Mutating a minibinder against a Planctomycetota thioesterase domain

The binder covers an exposed strand edge, the neighboring helical face and a hydrophobic recess on a thioesterase domain-containing protein from a Planctomycetota bacterium. All structures here are models, and every effect on binding is a computed estimate that no experiment has checked.

Target: MSGKIYRQTVPIDFGDADIAGILYFPRLFHLCHVSMEGFVKEALGLHYAELLRDRNLGFPTVHTEADWRQPLPYGHDLDVVMTLRKLGRKSIDFRWQFRVAGEDVLRSEARSTTVCVRMDHFKSVSIPDDIREAFQPYLEEGAEE

Starting minibinder: SEHPELPVFVTVEIEFGNGEKLLVKASLVVRVTDADSLNSAFLTEEASERIQELLKPVQRELHEQGDDFRLRISITRLD

This is the structural model for those sequences.
Amino acid sequence: MSGKIYRQTVPIDFGDADIAGILYFPRLFHLCHVSMEGFVKEALGLHYAELLRDRNLGFPTVHTEADWRQPLPYGHDLDVVMTLRKLGRKSIDFRWQFRVAGEDVLRSEARSTTVCVRMDHFKSVSIPDDIREAFQPYLEEGAEE
Amino acid sequence: SEHPELPVFVTVEIEFGNGEKLLVKASLVVRVTDADSLNSAFLTEEASERIQELLKPVQRELHEQGDDFRLRISITRLD
């Protein structure tokens, strides 16, 4: 039922290692967004733009944070693993974990809180049941929501 | 999008290997694109430049420490 992950493996680009081999912070947040769009496609079978355009729904971020704990060395592939920390009535808490592919050491972690809104007036709304059901498998085990 | 300019609160926290911590806080107004505002909105070219300016005072120290520090960046939407 839960504990499913969304995983993507990407190369670590040169030129973004501005802080002594640490992945450049805008790049990390960009990877989080790309991961979120991939997750939406996997879970719902549609592009995020289709949620915005055709379902009139968006998930704007109200808070994001990231930790850089160890370098992400150039010349290696990066495993980006996404899970849901919380699947609330109107909000979703995402978690991304970043590891060099083939290693078990957590190099970086990111967390975001988003709110489901109607795109025409940006008022928060409950997450529709079909979307909630599609996202539920990715809720972390032990999260009781 | 509701606003092409987005007020955000940014914190940057660095913990060095000797246990010392540095905390930088700033309220910024950044320009965002409609699509980018919806999940990683804070990271337009302008937002990145503004946040990188916040890192400038510590950048030399980060280079000197190598991997002897931990960095946390937090961005909160204020509207």

The binder's third strand pairs with the target strand running from V62 to W68. Its second helix lies against target F25, and its L38 sits among target L52, P60, M119 and F122. Each trial mutates the reference, meaning the best design so far.

Trial 1. Q52E, in the binder's second helix, is computed to be neutral. Glutamate keeps the packing on target F25 and adds contact and a hydrogen bond with Y24. The cost of partly shielding a charge from water may offset that gain.

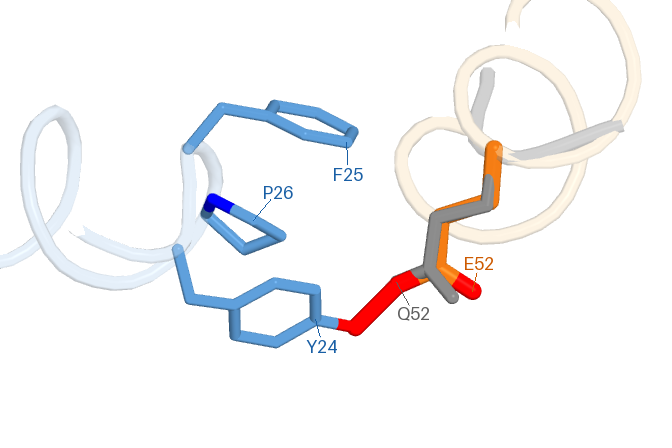
Q52E beside target Y24, F25 and P26, with the old side chain gray, the new one orange and target residues blue. Each close-up shows one of several predicted models, with close polar atoms joined by dashes; only those that persist from model to model count as bonds in the text.

Trial 2. L71V, in the third strand, leaves predicted affinity about the same. Valine preserves both the backbone pairing and the packing with target W68. Binder L38 loses its backbone hydrogen bond to target Y48, at no evident cost.

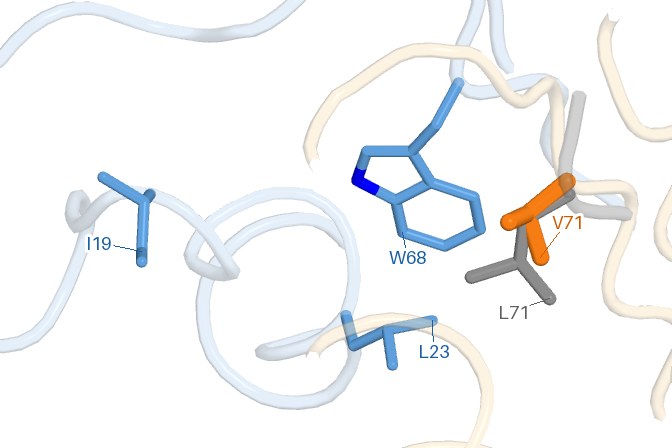
L71V with target I19, L23 and W68.

Trial 3. The calculation is indifferent to F69H, in the loop before that strand. The ring trades target I19 and I22 for A20, while binder L43 and L55 lose contact with target F29 and F25, respectively. A more polar ring seems acceptable here.

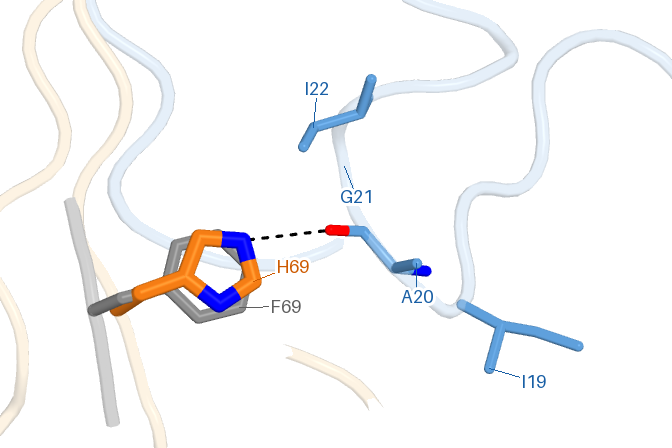
F69H near target I19, A20, G21 and I22.

Trial 4. F69K is expected to reduce affinity sharply. The complex can no longer be modeled with confidence, so there are no new contacts to read. Since histidine is tolerated, a flexible, charged chain may be a poor substitute for a ring beside target I19 and I22.

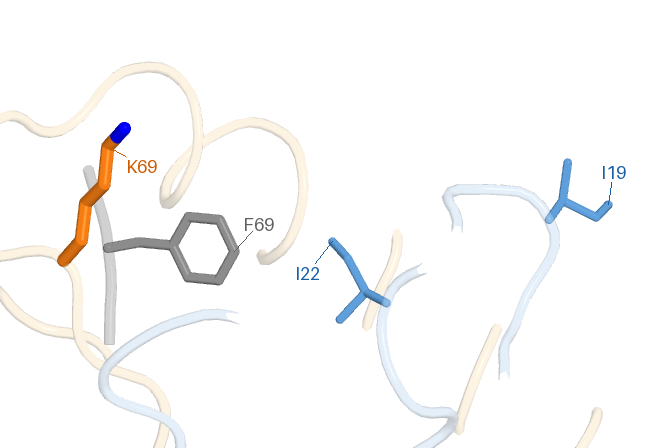
F69K with target I19 and I22.

Trial 5. L71S is strongly disfavored by the calculation, and no reliable binding mode emerges. Leucine and valine both rest on target W68, and a small hydroxyl side chain probably cannot supply that nonpolar surface.

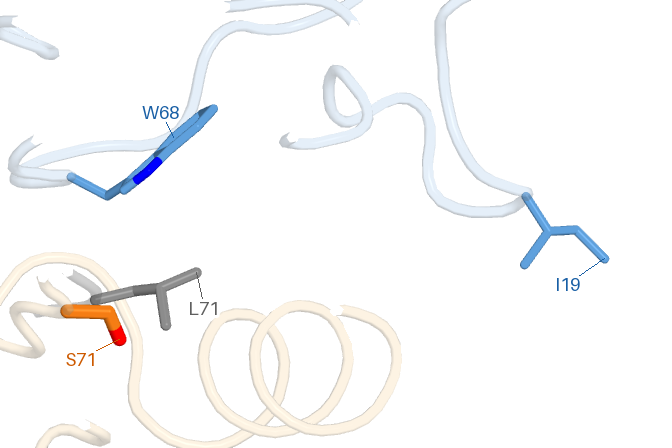
L71S with target I19 and W68.

Trial 6. N39S, in the loop after the first helix, has little computed effect. Serine keeps the contact with target H33 and the hydrogen bond to T61, and also pairs with the T61 backbone. Either small polar residue appears to serve.

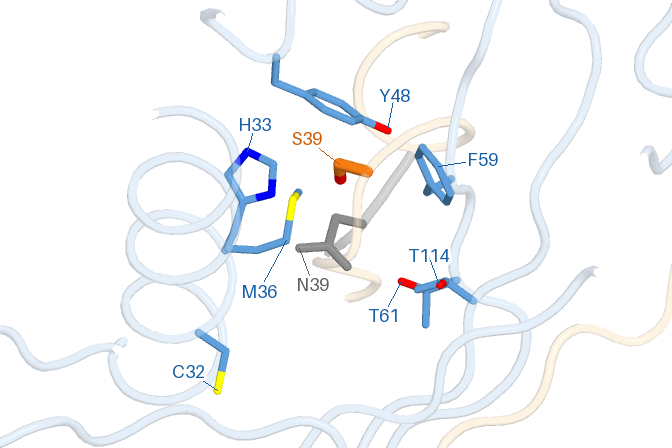
N39S among target residues including H33, Y48 and T61.

Trial 7. S40Y, in the same loop, is neither favored nor disfavored. Tyrosine leaves target H33 to lie along T61 through T64, hydrogen bonding to the backbone of V62 and H63. Binder L38 loses its bond to target Y48, and the larger footprint brings no net gain.

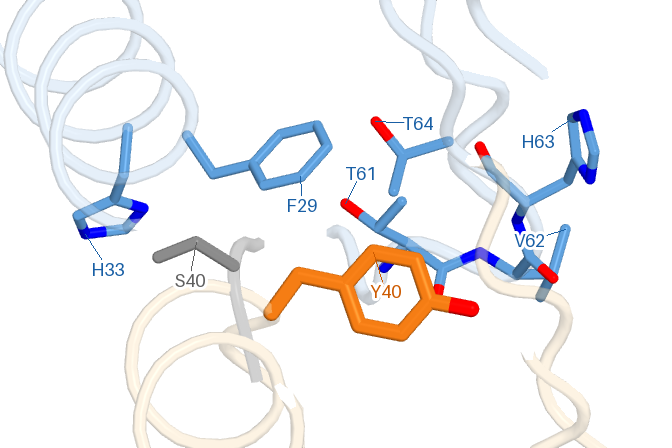
S40Y with target H33 and the stretch from T61 to T64.

Trial 8. S37T, in the first helix, is expected to enhance affinity and becomes the reference. Serine only grazes target P60 and T61, whereas threonine packs on P60 and hydrogen bonds to T61 through its backbone. The added methyl plausibly seats this segment against the proline ring. Binder L38, A41 and H63 gain contacts with target G58, H30 and A20, respectively, though binder L43 leaves target F29.

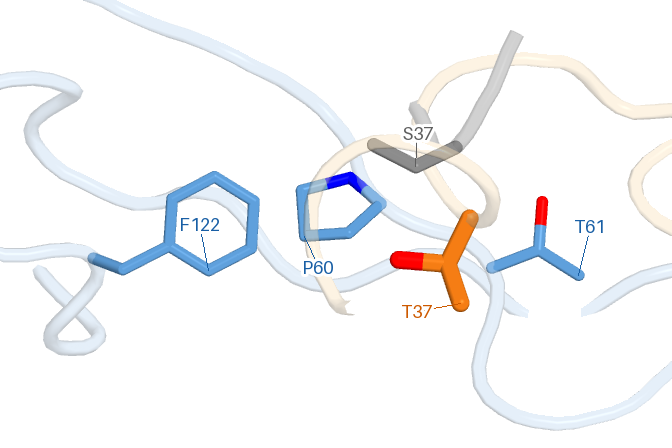
S37T beside target P60, T61 and F122.

Trial 9. T44L, in the loop before the second helix, is computed to be unfavorable. Threonine has no persistent target contact, and leucine reaches target F29 and T64. But the binder shifts, and its T37 loses its hydrogen bonds to target T61. The new packing seems a poor trade for that anchor.

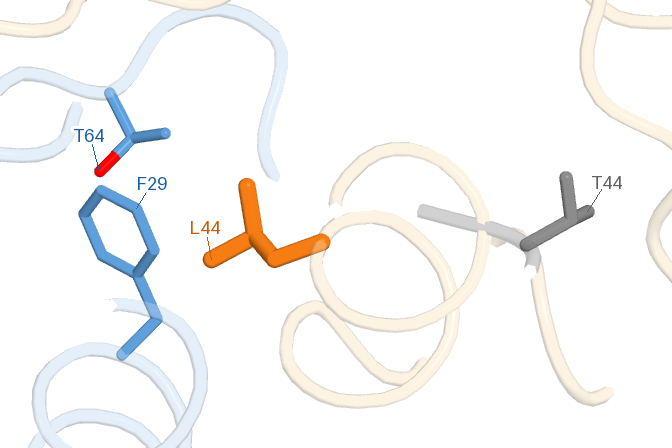
T44L with target F29 and T64, the old binder superposed on the new pose.

Trial 10. The calculation favors H63G, in the loop after the second helix, and it joins S37T in the reference. Histidine lies against target A20 and I22, while glycine only skims R69, Q70 and P71. Binder L43 and S48 gain packing on target F25, and binder Q59 on target L23, although a few other contacts lapse. Less bulk, or glycine's backbone freedom, may let the helix settle better.

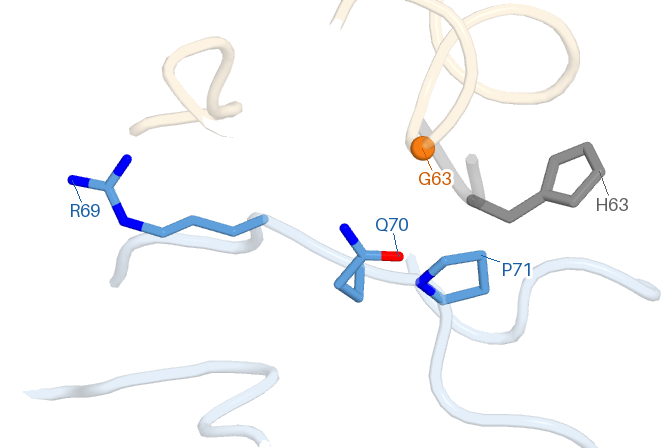
H63G near target R69, Q70 and P71, the old binder superposed on the new pose.

Trial 11. V32R, in the second strand, is expected to reduce affinity greatly. Neither side chain holds a target contact, yet the binder moves: its D34 leaves target F122, and its T37 loses its bonds to target T61. A long, charged residue may disturb the binder's own packing just ahead of the first helix.

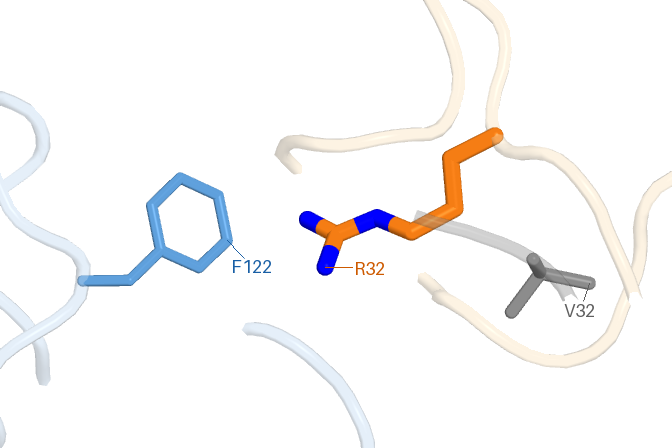
V32R with target F122, the old binder superposed on the new pose.

Trial 12. L71I is computed to be strongly unfavorable. Backbone pairing with target W68 survives, but the side-chain packing on it is lost, as is the contact of binder Q59 with target L23. Branching alone cannot explain this, since valine was tolerated, albeit in the starting design. The precise fit against the tryptophan probably matters.

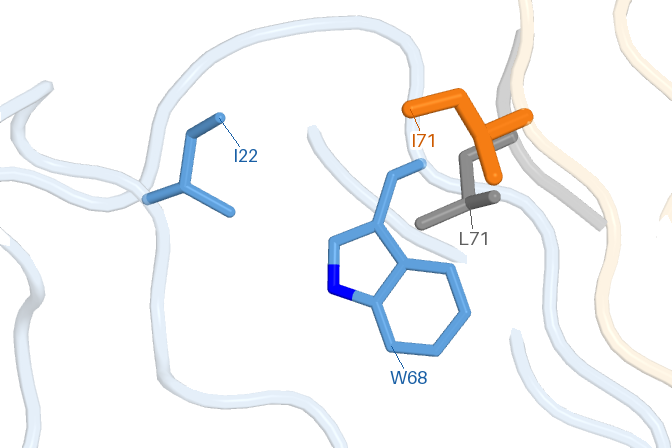
L71I with target I22 and W68.

Trial 13. A large drop in affinity is predicted for L38M, in the first helix. Leucine nestles among target G58, P60, M119 and F122, whereas methionine packs only on L52. The pose shifts and binder T37 loses its bonds to target T61. The recess appears to prefer leucine's compact, branched shape.

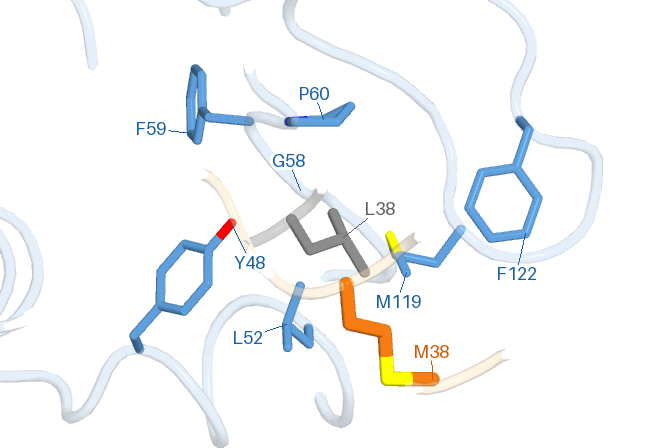
L38M among target residues including L52, P60, M119 and F122.

Trial 14. D36L, in the same helix, is heavily disfavored. Aspartate has no lasting target contact, while leucine packs on target P60 and F122. These are the partners of binder T37 and D34, and the newcomer may compete with them: the binder shifts, losing the D34 contact and the T37 hydrogen bonds.

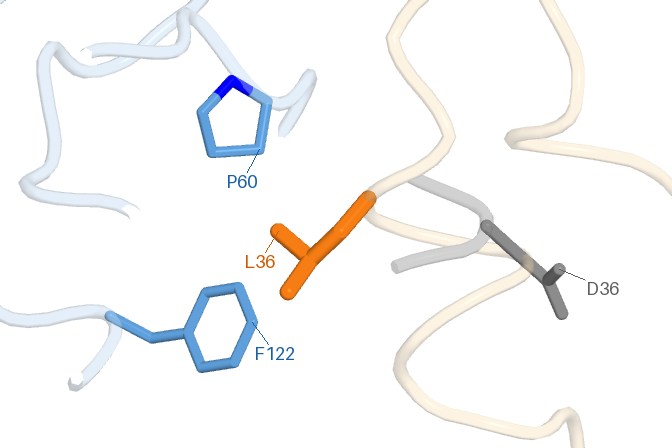
D36L with target P60 and F122.

Trial 15. G66L, in the loop before the third strand, is computed to be very unfavorable. Neither residue engages the target steadily, yet the distant D34 contact and T37 hydrogen bonds of the binder disappear. The local contacts do not explain this, though the loop may need a conformation that comes easily only to glycine.

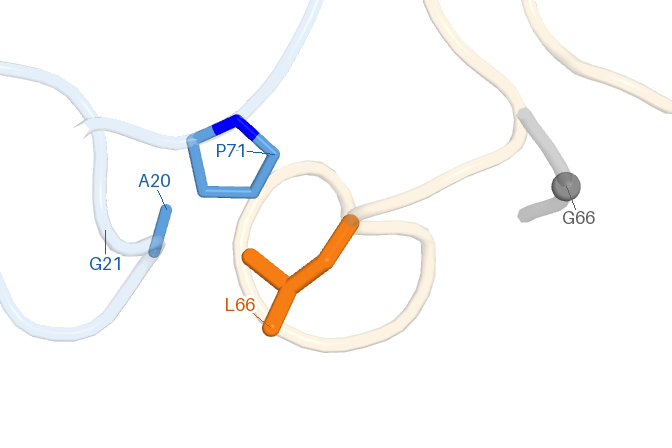
G66L near target A20, G21 and P71, the old binder superposed on the new pose.

Trial 16. A35L, in the first helix, is expected to reduce affinity. Alanine brushes target F122, and leucine finds no steady partner. Binder T37 loses part of its hydrogen bonding to target T61, and binder L38 its bond to target Y48, suggesting that the extra bulk unsettles the helix.

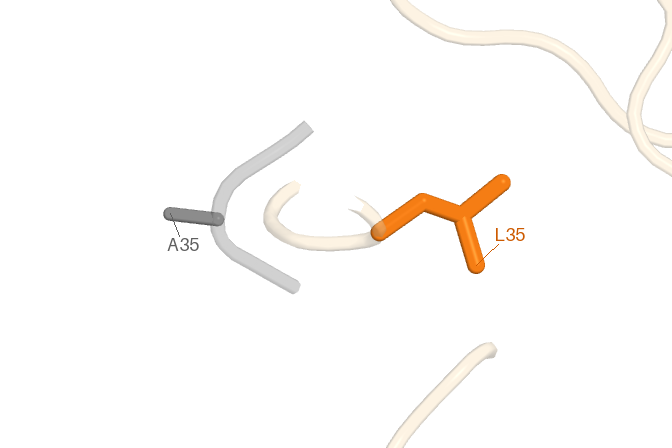
A35L, with no target residue close enough to draw and the old binder superposed on the new pose.

Trial 17. The calculation disfavors S48R, in the second helix. Arginine keeps the contact with target F25 and extends to P26, but binder D34 and T37 lose their holds on target F122 and T61. A long, charged chain may be hard to fit against this nonpolar patch without moving the rest of the interface.

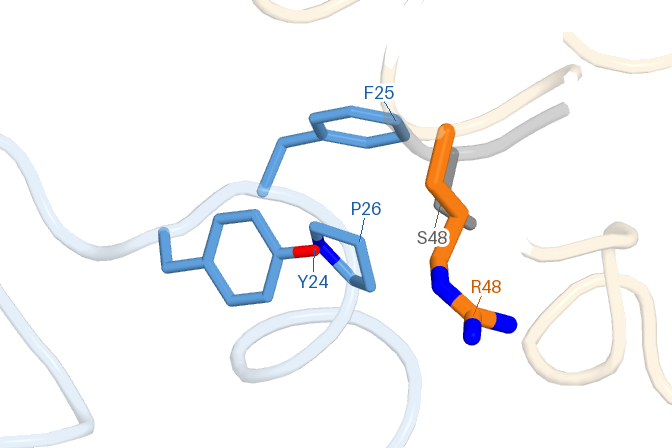
S48R beside target Y24, F25 and P26.

Trial 18. Q52H is expected to reduce affinity substantially. In this reference, glutamine packs on target Y24 and F25 and hydrogen bonds to the backbone of L23 and F25. Histidine keeps none of this, and the binder's D34 contact and T37 hydrogen bonds go too. Glutamate was tolerated in the starting design, so the site seems to suit the slender, flexible shape it shares with glutamine.

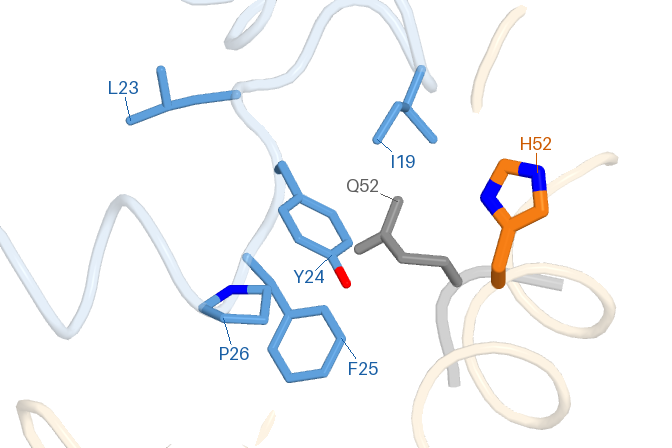
Q52H among target residues including L23, Y24 and F25.

The best design carries S37T and H63G. It is computed to be far more favorable than the start, and its interface is modeled with confidence.

Final minibinder: SEHPELPVFVTVEIEFGNGEKLLVKASLVVRVTDADTLNSAFLTEEASERIQELLKPVQRELGEQGDDFRLRISITRLD

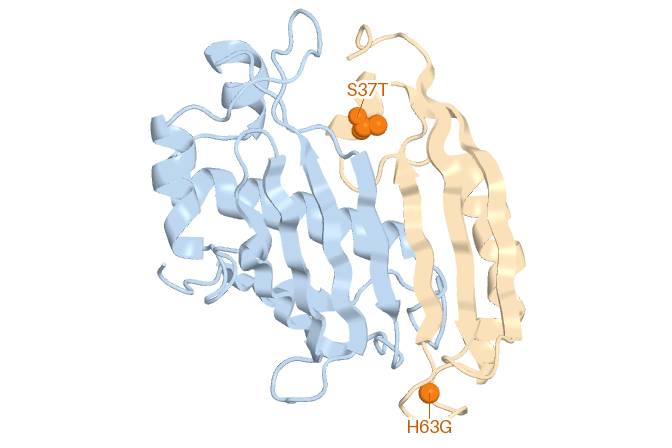
The final complex, with the target pale blue, the binder pale orange and the side chains that differ from the start as orange spheres.

Against this target, the predictions favor a binder strand paired with the exposed edge. Binder L71, I73, I75 and R77 bond to the backbone of target W68, A66, T64 and V62, while binder R70 and R72 form salt bridges with target D67. Binder position 71 needs a nonpolar side chain that actually rests on target W68, as leucine does. Target F25 is covered by binder L43, S48, I51, L55 and I73, with glutamine at 52 reaching the adjacent target backbone.

At the first helix, the predictions favor threonine at binder position 37, against target P60 and T61, and leucine at 38 in the recess beside it. Many of the disfavored mutations loosen the T37 hydrogen bonds, even from a distance. In the loops, glycine is preferred at binder positions 63 and 66, and a ring fares better than lysine at 69, while 39 and 40 accept the changes tried. The substitutions to avoid are leucine at 35, 36 or 44, arginine at 32 or 48, methionine at 38, histidine at 52, and serine or isoleucine at 71. In these models, new contacts made by a larger side chain do not pay when they displace the existing anchors.